# Substitutions in a minibinder against a bacterial Der GTPase domain protein

An exposed β-strand edge poses a double chemical problem: its backbone needs hydrogen-bond partners, while the nonpolar side chains around it need cover from water. Here the edge is flanked by helices that mix hydrophobic and charged residues. It belongs to a bacterial GTPase Der C-terminal KH-domain-like domain-containing protein, and a 70-residue minibinder lays its first strand alongside it. All structures and effects described here come from computation, not from laboratory measurement.

Target sequence: MSIQPKGINFEDLRLINESVENFCTPILILNKWDLLNEDDKDRINKNIKVQLKKFTWLKILRISALTKKGLNKFSTTLDEINLQLNNRVDTSDLNLYFRELWVANPPHPFRGRRAKLKYVTQYDTEPPSFSFNLSSRIPKNYISFIENMLRKDHNFKNIALKIKVKT

Starting binder sequence: MDELDVIVLAVPPRGISRDAKVIGIDLKKDEDGNYTATATFYDPEAIDQGNKVTLTLMSSNEAAEDFFNF

A model of the two together, with the target as the first chain:
Amino acid sequence: MSIQPKGINFEDLRLINESVENFCTPILILNKWDLLNEDDKDRINKNIKVQLKKFTWLKILRISALTKKGLNKFSTTLDEINLQLNNRVDTSDLNLYFRELWVANPPHPFRGRRAKLKYVTQYDTEPPSFSFNLSSRIPKNYISFIENMLRKDHNFKNIALKIKVKT
Amino acid sequence: MDELDVIVLAVPPRGISRDAKVIGIDLKKDEDGNYTATATFYDPEAIDQGNKVTLTLMSSNEAAEDFFNF
């Protein structure tokens, strides 16, 4: 089957979702990228952006058949991911950061309560795993917000994270 | 595009060393013509896993196998 979809296909999306649910870090590789004309590249980029809007942090490699199958880029990417997977943020830095975040961007009430942050710790690496000790539960979209902020500001840019909420 | 390879790799939570080497690939073709590969690596840094790490990938062609045999 010649599957050059308008983006990535259903099976690709399924694997990405399952990987993240199991705390694996997906990498999307678009090989033979240089063989596409500019219109096809634009269409594929646009479609992938929509299909992966929940996974804006995913590492995407656009590689060319004119290189040694992108081996150098793949190796560099694995090194970057390994560094991020092993990254550890001090408890004091985490609490300073998230206490300020909670003031500036508190979660919306969930089941009639506004959750307060008691403290946060990073209790593991590979994958980076965080315990958020809260006064009450938070909505799913706030967990996503926390993940995005960790990725943006704490050097977890392209990896799956494990967030545990304790109440 | 028949010429574009779309490959999805699932890197395990512990990561995979740049020095890891493929020691086995199980390649299957489904009813729709998609290829699914399970690649087993010898990873010298994965001592607590018996030096084995497994990746699952999906591709519309067999190029994924060649990608791991560099």

Each variant is made from, and compared with, the parent, meaning the best design so far. Substitutions always refer to the binder.

## p.Asp2Ser/p.Glu3Gln/p.Val11His/p.Asp32Leu

In the first strand, binder Val11 pairs its backbone with target Thr25 and rests against Thr25 and Ile27. Binder Glu3 touches target Leu35, while the loop aspartates have no steady partner.

The variant comes out far behind in the prediction, with no reliable binding arrangement. A bulky, polar histidine may not fit the valine's nonpolar site, though the four substitutions cannot be separated.

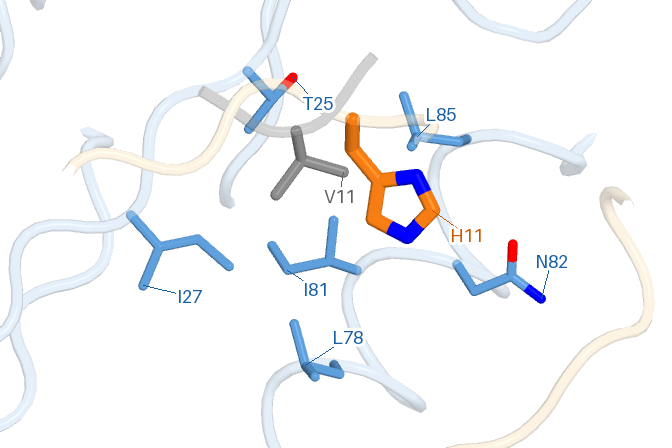
The site of p.Val11His, with the old side chain in gray, the new one in orange, and target Thr25, Ile27, Leu78, Ile81, Asn82 and Leu85 in blue. The close-ups each come from a single predicted structure, whose polar contacts are dashed; only those that persist from model to model count as bonds in the text.

## p.Ile25Val

Binder Ile25, in the second strand, makes no consistent contact with the target in this parent. Predicted affinity is essentially unchanged, and the parent is kept. Valine finds no partner either, which probably explains why losing a methyl group matters so little.

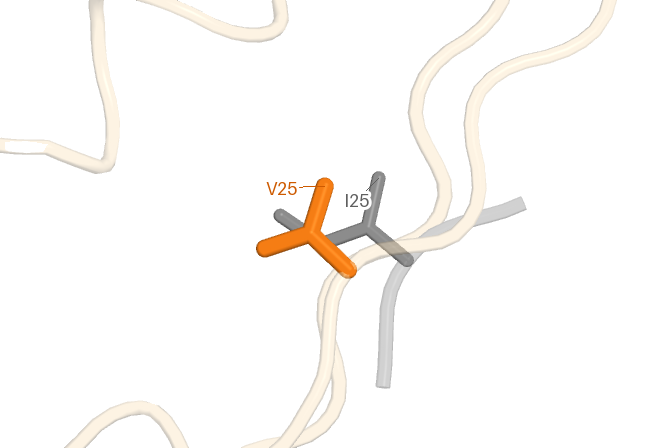
The site of p.Ile25Val, with no target residue near enough to draw.

## p.Glu3Ile/p.Ile7Leu/p.Gly33Ser/p.Asp66Glu

Binder Ile7 meets target Ile29 through both backbone pairing and side-chain packing. Binder Glu3 touches target Leu35, and the other two positions are unengaged.

The set is predicted to be tolerated, but brings no gain and is not retained. Leucine preserves both interactions with Ile29, suggesting that either isomer serves, while binder Ile3 only grazes target Lys32. The binder shifts, gaining contacts with target Ser75, Asn82 and Asn86 and losing others with Glu11 and Leu78.

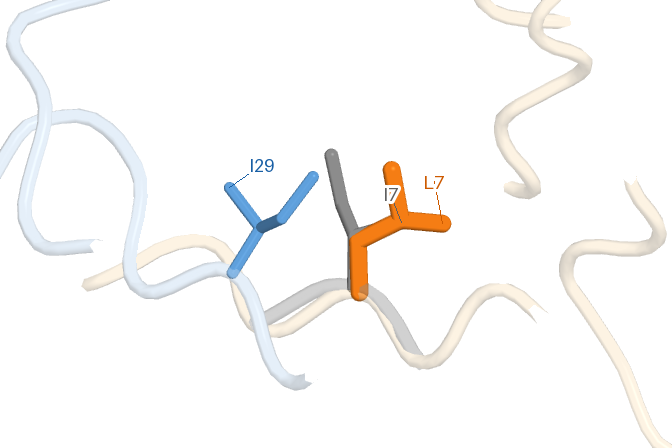
The p.Ile7Leu substitution beside target Ile29.

## p.Gly15Asn/p.Met58Lys/p.Asn61Ser/p.Asp66Glu

Binder Gly15, in a loop, brushes target Asn82 and Leu85, and binder Met58, in the fourth strand, lies against target Glu11. The two helix positions lack regular contacts.

The variant ranks level with the parent, which stays. In a shifted arrangement, binder Asn15 makes a backbone hydrogen bond to target Glu126, Lys58 meets target Leu15, and Glu66 forms a salt bridge with target Lys32. The loop gains further hydrogen bonds, but losses, including the side-chain bond from binder Asp5 to target Asn31, may offset them.

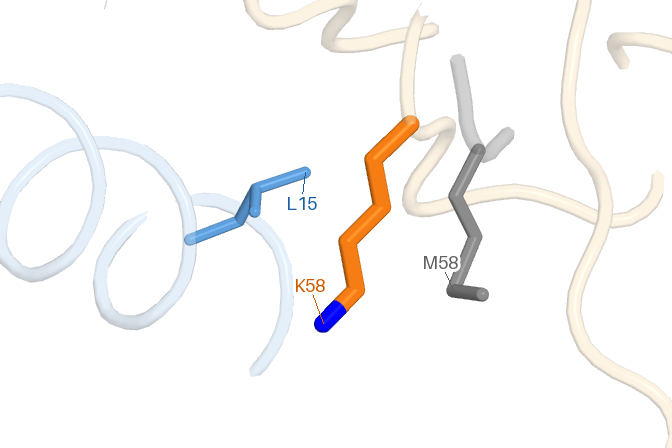
The p.Met58Lys substitution near target Leu15, with the old binder overlaid on the new pose.

## p.Val8Thr/p.Ala10Lys/p.Ile16Asn/p.Ser60Tyr

Binder Val8 sits against target Asp12, Leu15 and Ile16, and binder Ala10 skims target Ser19 and Cys24 through Pro26. The binder's own Ile16 touches target Leu78 and makes a backbone hydrogen bond to Asn82. Binder Ser60 is unengaged.

The predicted effect is strongly negative, and the complex cannot be modelled with confidence. Placing a hydroxyl and a long charged side chain along the paired strand plausibly costs both desolvation and space, but no substitution is isolated.

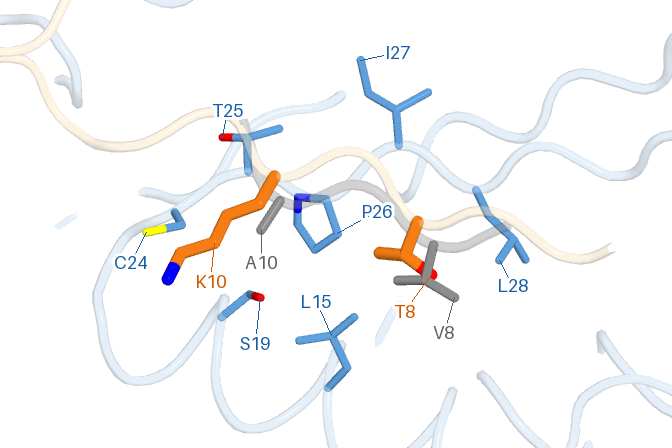
The p.Val8Thr/p.Ala10Lys pair with target Leu15, Ser19 and Cys24 through Leu28.

## p.Leu4Lys/p.Asp5Glu/p.Leu9Ser/p.Asp66Thr

Binder Leu4 occupies a patch of target Leu30, Trp33, Leu36 and Ile44. Binder Asp5 hydrogen-bonds to target Asn31 and forms a salt bridge with Lys32. Binder Leu9 pairs with target Ile27 and contacts Phe74, whereas binder Asp66 has no partner.

Predicted affinity is much lower, and no dependable placement emerges. Replacing two leucines with polar residues removes hydrophobic cover, a likely cause, although the longer acid at position 5 could contribute.

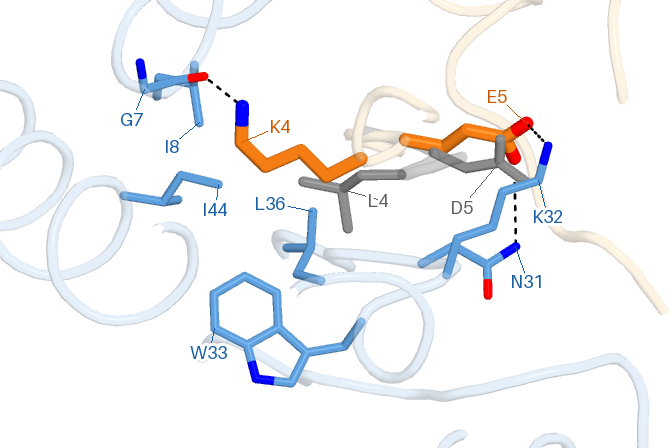
The p.Leu4Lys/p.Asp5Glu pair among target residues including Asn31, Lys32, Trp33, Leu36 and Ile44.

## p.Leu4Pro/p.Val6Ala/p.Asn34Thr/p.Phe70Leu

Binder Leu4 covers the patch around target Trp33, and binder Val6 touches target Ile8 and Leu30. Binder Asn34 grazes target Asn9 and Glu11, and the terminal Phe70 meets target Leu71.

The predicted effect is neutral, so the parent remains. Proline reaches only target Leu36, alanine and threonine make glancing contacts, and the new leucine makes none. Binder Asp5 also loses its side-chain hold on target Asn31. These contacts appear to be dispensable.

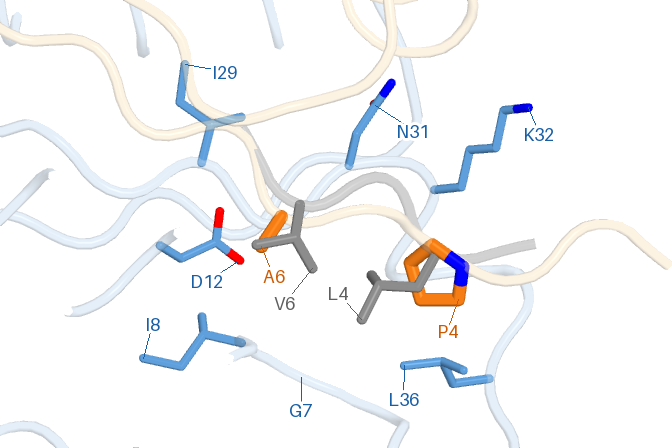
The p.Leu4Pro/p.Val6Ala pair with target residues including Ile8, Asp12, Asn31 and Leu36.

## p.Ala64Ile

Binder Ala64 lies in the helix, out of steady contact with the target. The variant comes out even in the prediction and is not carried forward. Isoleucine does not engage the target either, so its added nonpolar surface presumably has nothing there to cover.

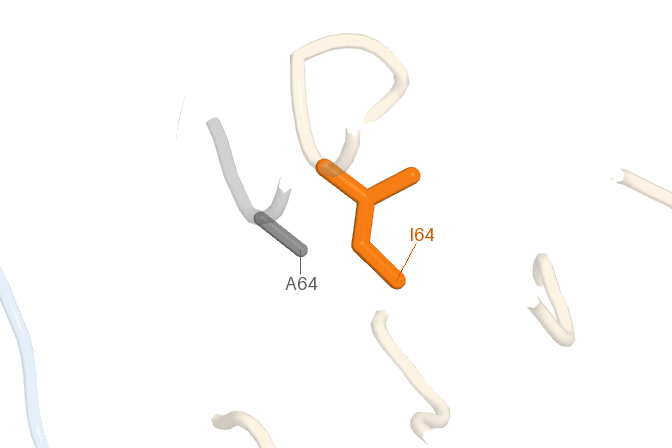
The site of p.Ala64Ile, with no target residue within drawing range.

## p.Leu4Ala

This substitution alone shortens the binder leucine that touches target Leu30, Trp33, Leu36 and Ile44. It is predicted to be tolerated, without displacing the parent. Alanine keeps none of those contacts, implying that this patch contributes little despite its hydrophobic appearance.

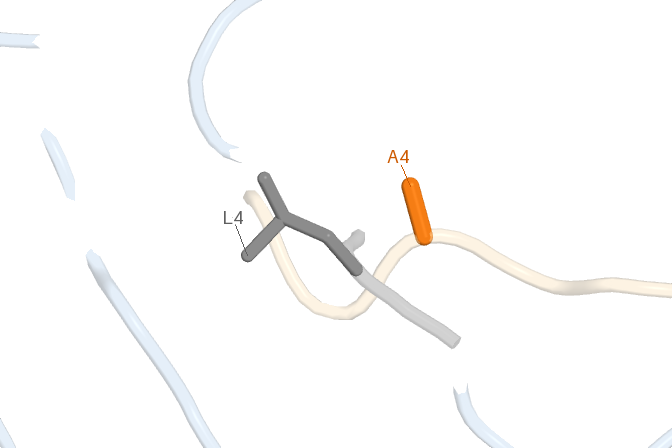
The site of p.Leu4Ala, with the old binder overlaid on the new pose and no target residue near enough to draw.

## p.Ala10Pro/p.Lys52Leu/p.Ala64Ile/p.Asp66Glu

Of these binder residues, only Ala10 reaches the target, lightly touching its Ser19, Cys24, Thr25 and Pro26.

The variant ranks far lower and has no convincing bound model. Proline is the main suspect, since it lacks an amide hydrogen and could distort the strand between two paired residues. The substitutions at 64 and 66 are tolerated in earlier variants, but p.Lys52Leu cannot be excluded.

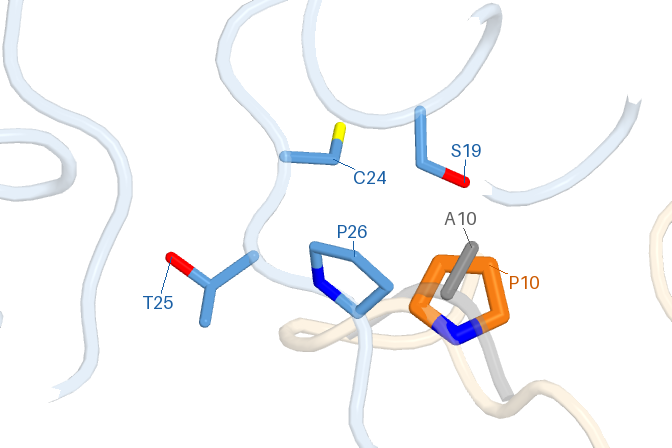
The p.Ala10Pro substitution facing target Ser19, Cys24, Thr25 and Pro26.

## p.Leu4Tyr

An aromatic ring replaces binder Leu4 on the patch around target Trp33. Predicted affinity stays about the same, as does the choice of parent. Tyrosine keeps the packing and hydrogen-bonds to the backbone of target Lys6 and Gly7, while a side-chain bond to target Asn31 and a contact with Leu71 disappear. Together with proline and alanine, this suggests that size matters little here.

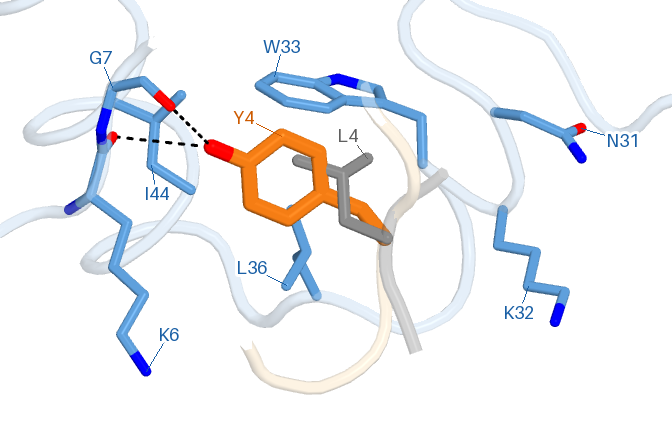
The p.Leu4Tyr substitution with target residues including Lys6, Gly7, Trp33, Leu36 and Ile44.

## p.Leu9Ile

Binder Leu9 pairs its backbone with target Ile27 and nestles against Ile27 and Phe74. The variant ranks alongside the parent and is not adopted. Isoleucine retains the pairing and the Phe74 contact but leans on target Ile29 instead of Ile27, and binder Val6 picks up target Asp12. One aliphatic contact seems to replace another.

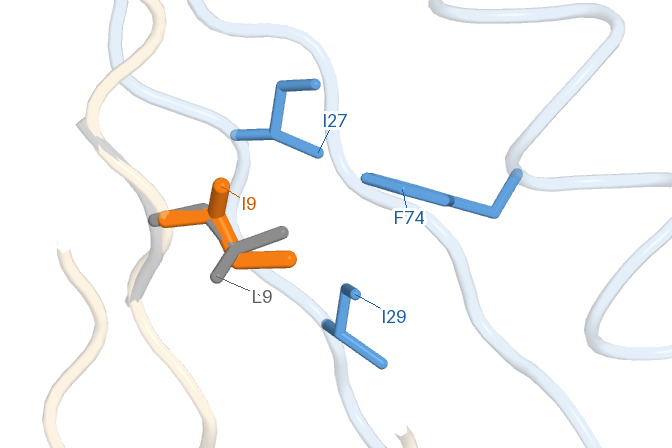
The p.Leu9Ile substitution among target Ile27, Ile29 and Phe74.

## p.Asp5Tyr/p.Ile7Leu/p.Arg18Phe/p.Met58His

Binder Asp5 and Arg18 form salt bridges with target Lys32 and Asp79, respectively. Binder Ile7 pairs with target Ile29, and binder Met58 touches target Glu11.

The combination is predicted to be damaging, and the binder's position becomes uncertain. Aromatic side chains cannot sustain either salt bridge, which may explain the decline. Leucine at position 7, tolerated earlier, is a less likely cause.

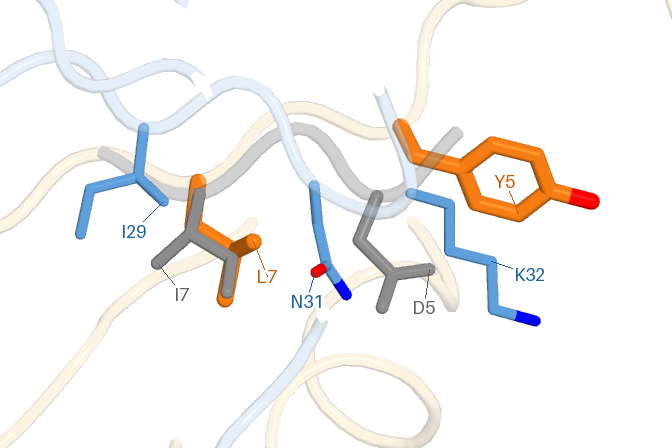
The p.Asp5Tyr/p.Ile7Leu pair beside target Ile29, Asn31 and Lys32.

## p.Phe67Glu

Phe67 extends from the binder's helix onto target Ile29 and Phe74. The variant comes out behind in the prediction, without a trustworthy bound arrangement. A carboxylate is costly to bury against nonpolar residues, so this position probably needs hydrophobic character. The ring may also support the binder's own fold.

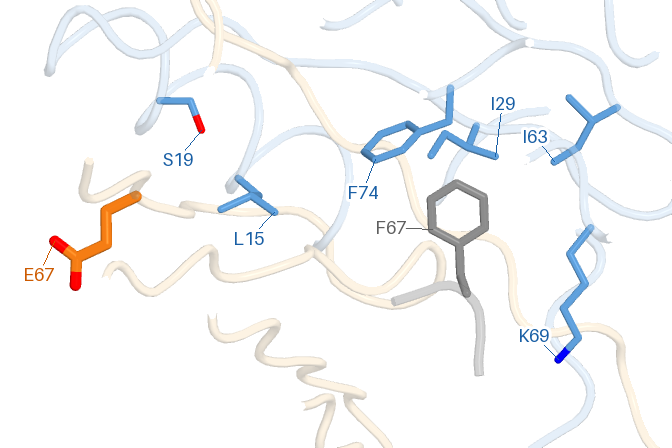
The p.Phe67Glu variant overlaid on the parent's pose, with target residues including Leu15, Ile29, Ile63 and Phe74.

## p.Gly15Ala

Binder Gly15, in the loop after the first strand, makes only slight contact with target Asn82 and Leu85.

Predicted affinity is much higher, and this variant becomes the parent. Alanine settles against target Leu85 and Glu126 and makes a backbone hydrogen bond to Glu126. As the binder shifts, its Val11 reaches target Ile81, its Pro13 meets target Glu126, and its Ile16 gains a backbone bond to target Asn86. Binder Arg14, Ile16 and Met58 give up packing with target Glu126, Leu78 and Glu11, respectively.

The methyl group probably fills a small space while restricting a flexible loop. Asparagine also bonds to Glu126, with no net gain in its four-substitution variant, so the packing may matter more than that bond.

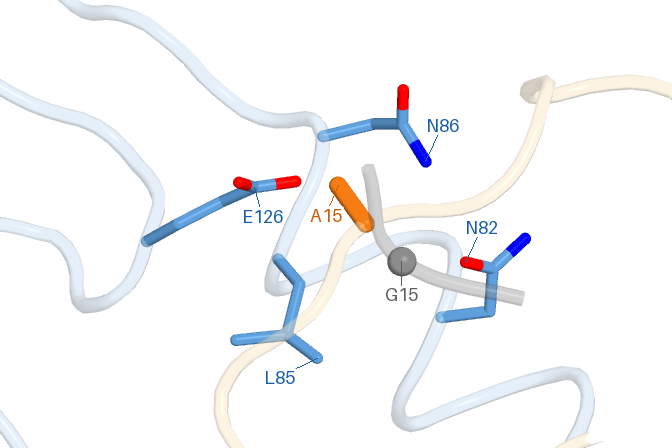
The p.Gly15Ala substitution with target Asn82, Leu85, Asn86 and Glu126, the old binder overlaid on the new pose.

## p.Val8Ile/p.Gly24Asp/p.Leu27Val/p.Ala63Asp

In the parent carrying Ala15, binder Val8 contacts target Asp12, Leu15 and Ile16. Binder Gly24 and Leu27, in the second strand, and Ala63, in the helix, have no lasting partners.

The set is predicted to be advantageous and is carried forward. Isoleucine keeps the valine's contacts and adds target Leu28, while binder Val27 meets target Leu66. Neither aspartate engages the target. Elsewhere, binder Ile25 gains target Leu71, and binder Leu57 loses target Leu78. Fuller hydrophobic packing is a reasonable explanation, but the credit belongs to the set.

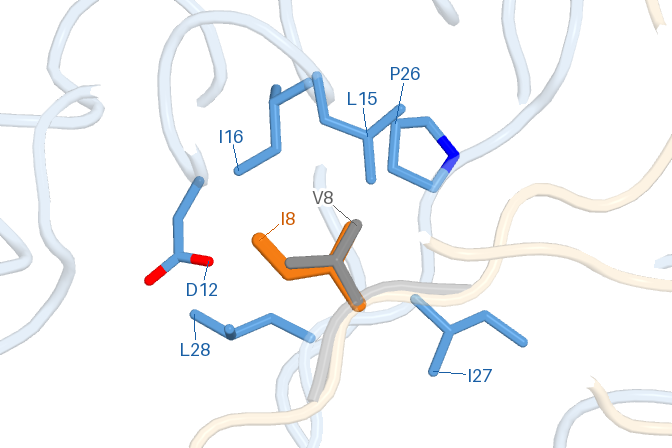
The p.Val8Ile substitution with target Asp12, Leu15, Ile16, Pro26, Ile27 and Leu28.

## The resulting design

The best design is p.Val8Ile/p.Gly15Ala/p.Gly24Asp/p.Leu27Val/p.Ala63Asp. It ranks far higher than the starting binder, and its interface is predicted with confidence.

Final binder sequence: MDELDVIILAVPPRAISRDAKVIDIDVKKDEDGNYTATATFYDPEAIDQGNKVTLTLMSSNEDAEDFFNF

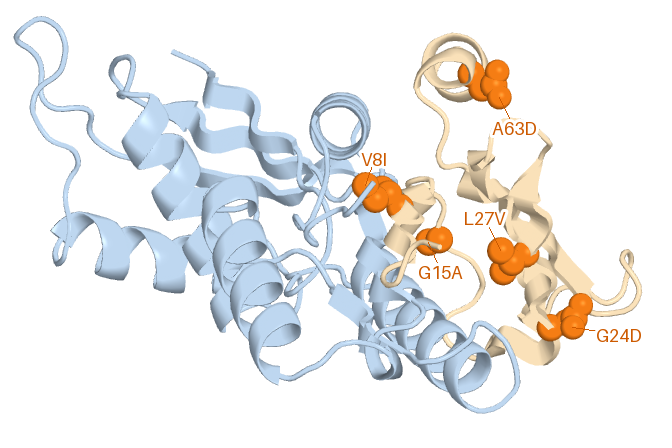
The whole final complex, with the target in pale blue, the binder in pale orange, and side chains that differ from the start as orange spheres.

## What this target wants from a binder

The predictions favor a regular strand whose positions 5, 7, 9 and 11 pair with target Asn31, Ile29, Ile27 and Thr25. Aliphatic side chains suit its middle: isoleucine or leucine at 7 and 9, valine at 11, and isoleucine at 8 in the best combination. Around that strand, the predictions favor nonpolar support from binder Phe67, and the best design adds cover from its Ile25 and Val27.

The clearest single predicted gain is alanine at binder position 15, against target Leu85 and Glu126, with the adjoining loop hydrogen-bonded to target Asn82 and Asn86. Binder position 4 accepts very different sizes, and extra bulk at 64 brings no predicted benefit.

The predictions argue directly against glutamate at 67. On the weaker evidence of combined substitutions, they also favor avoiding polar or charged residues at 8 through 11, proline at 10, and aromatic replacements for both Asp5 and Arg18.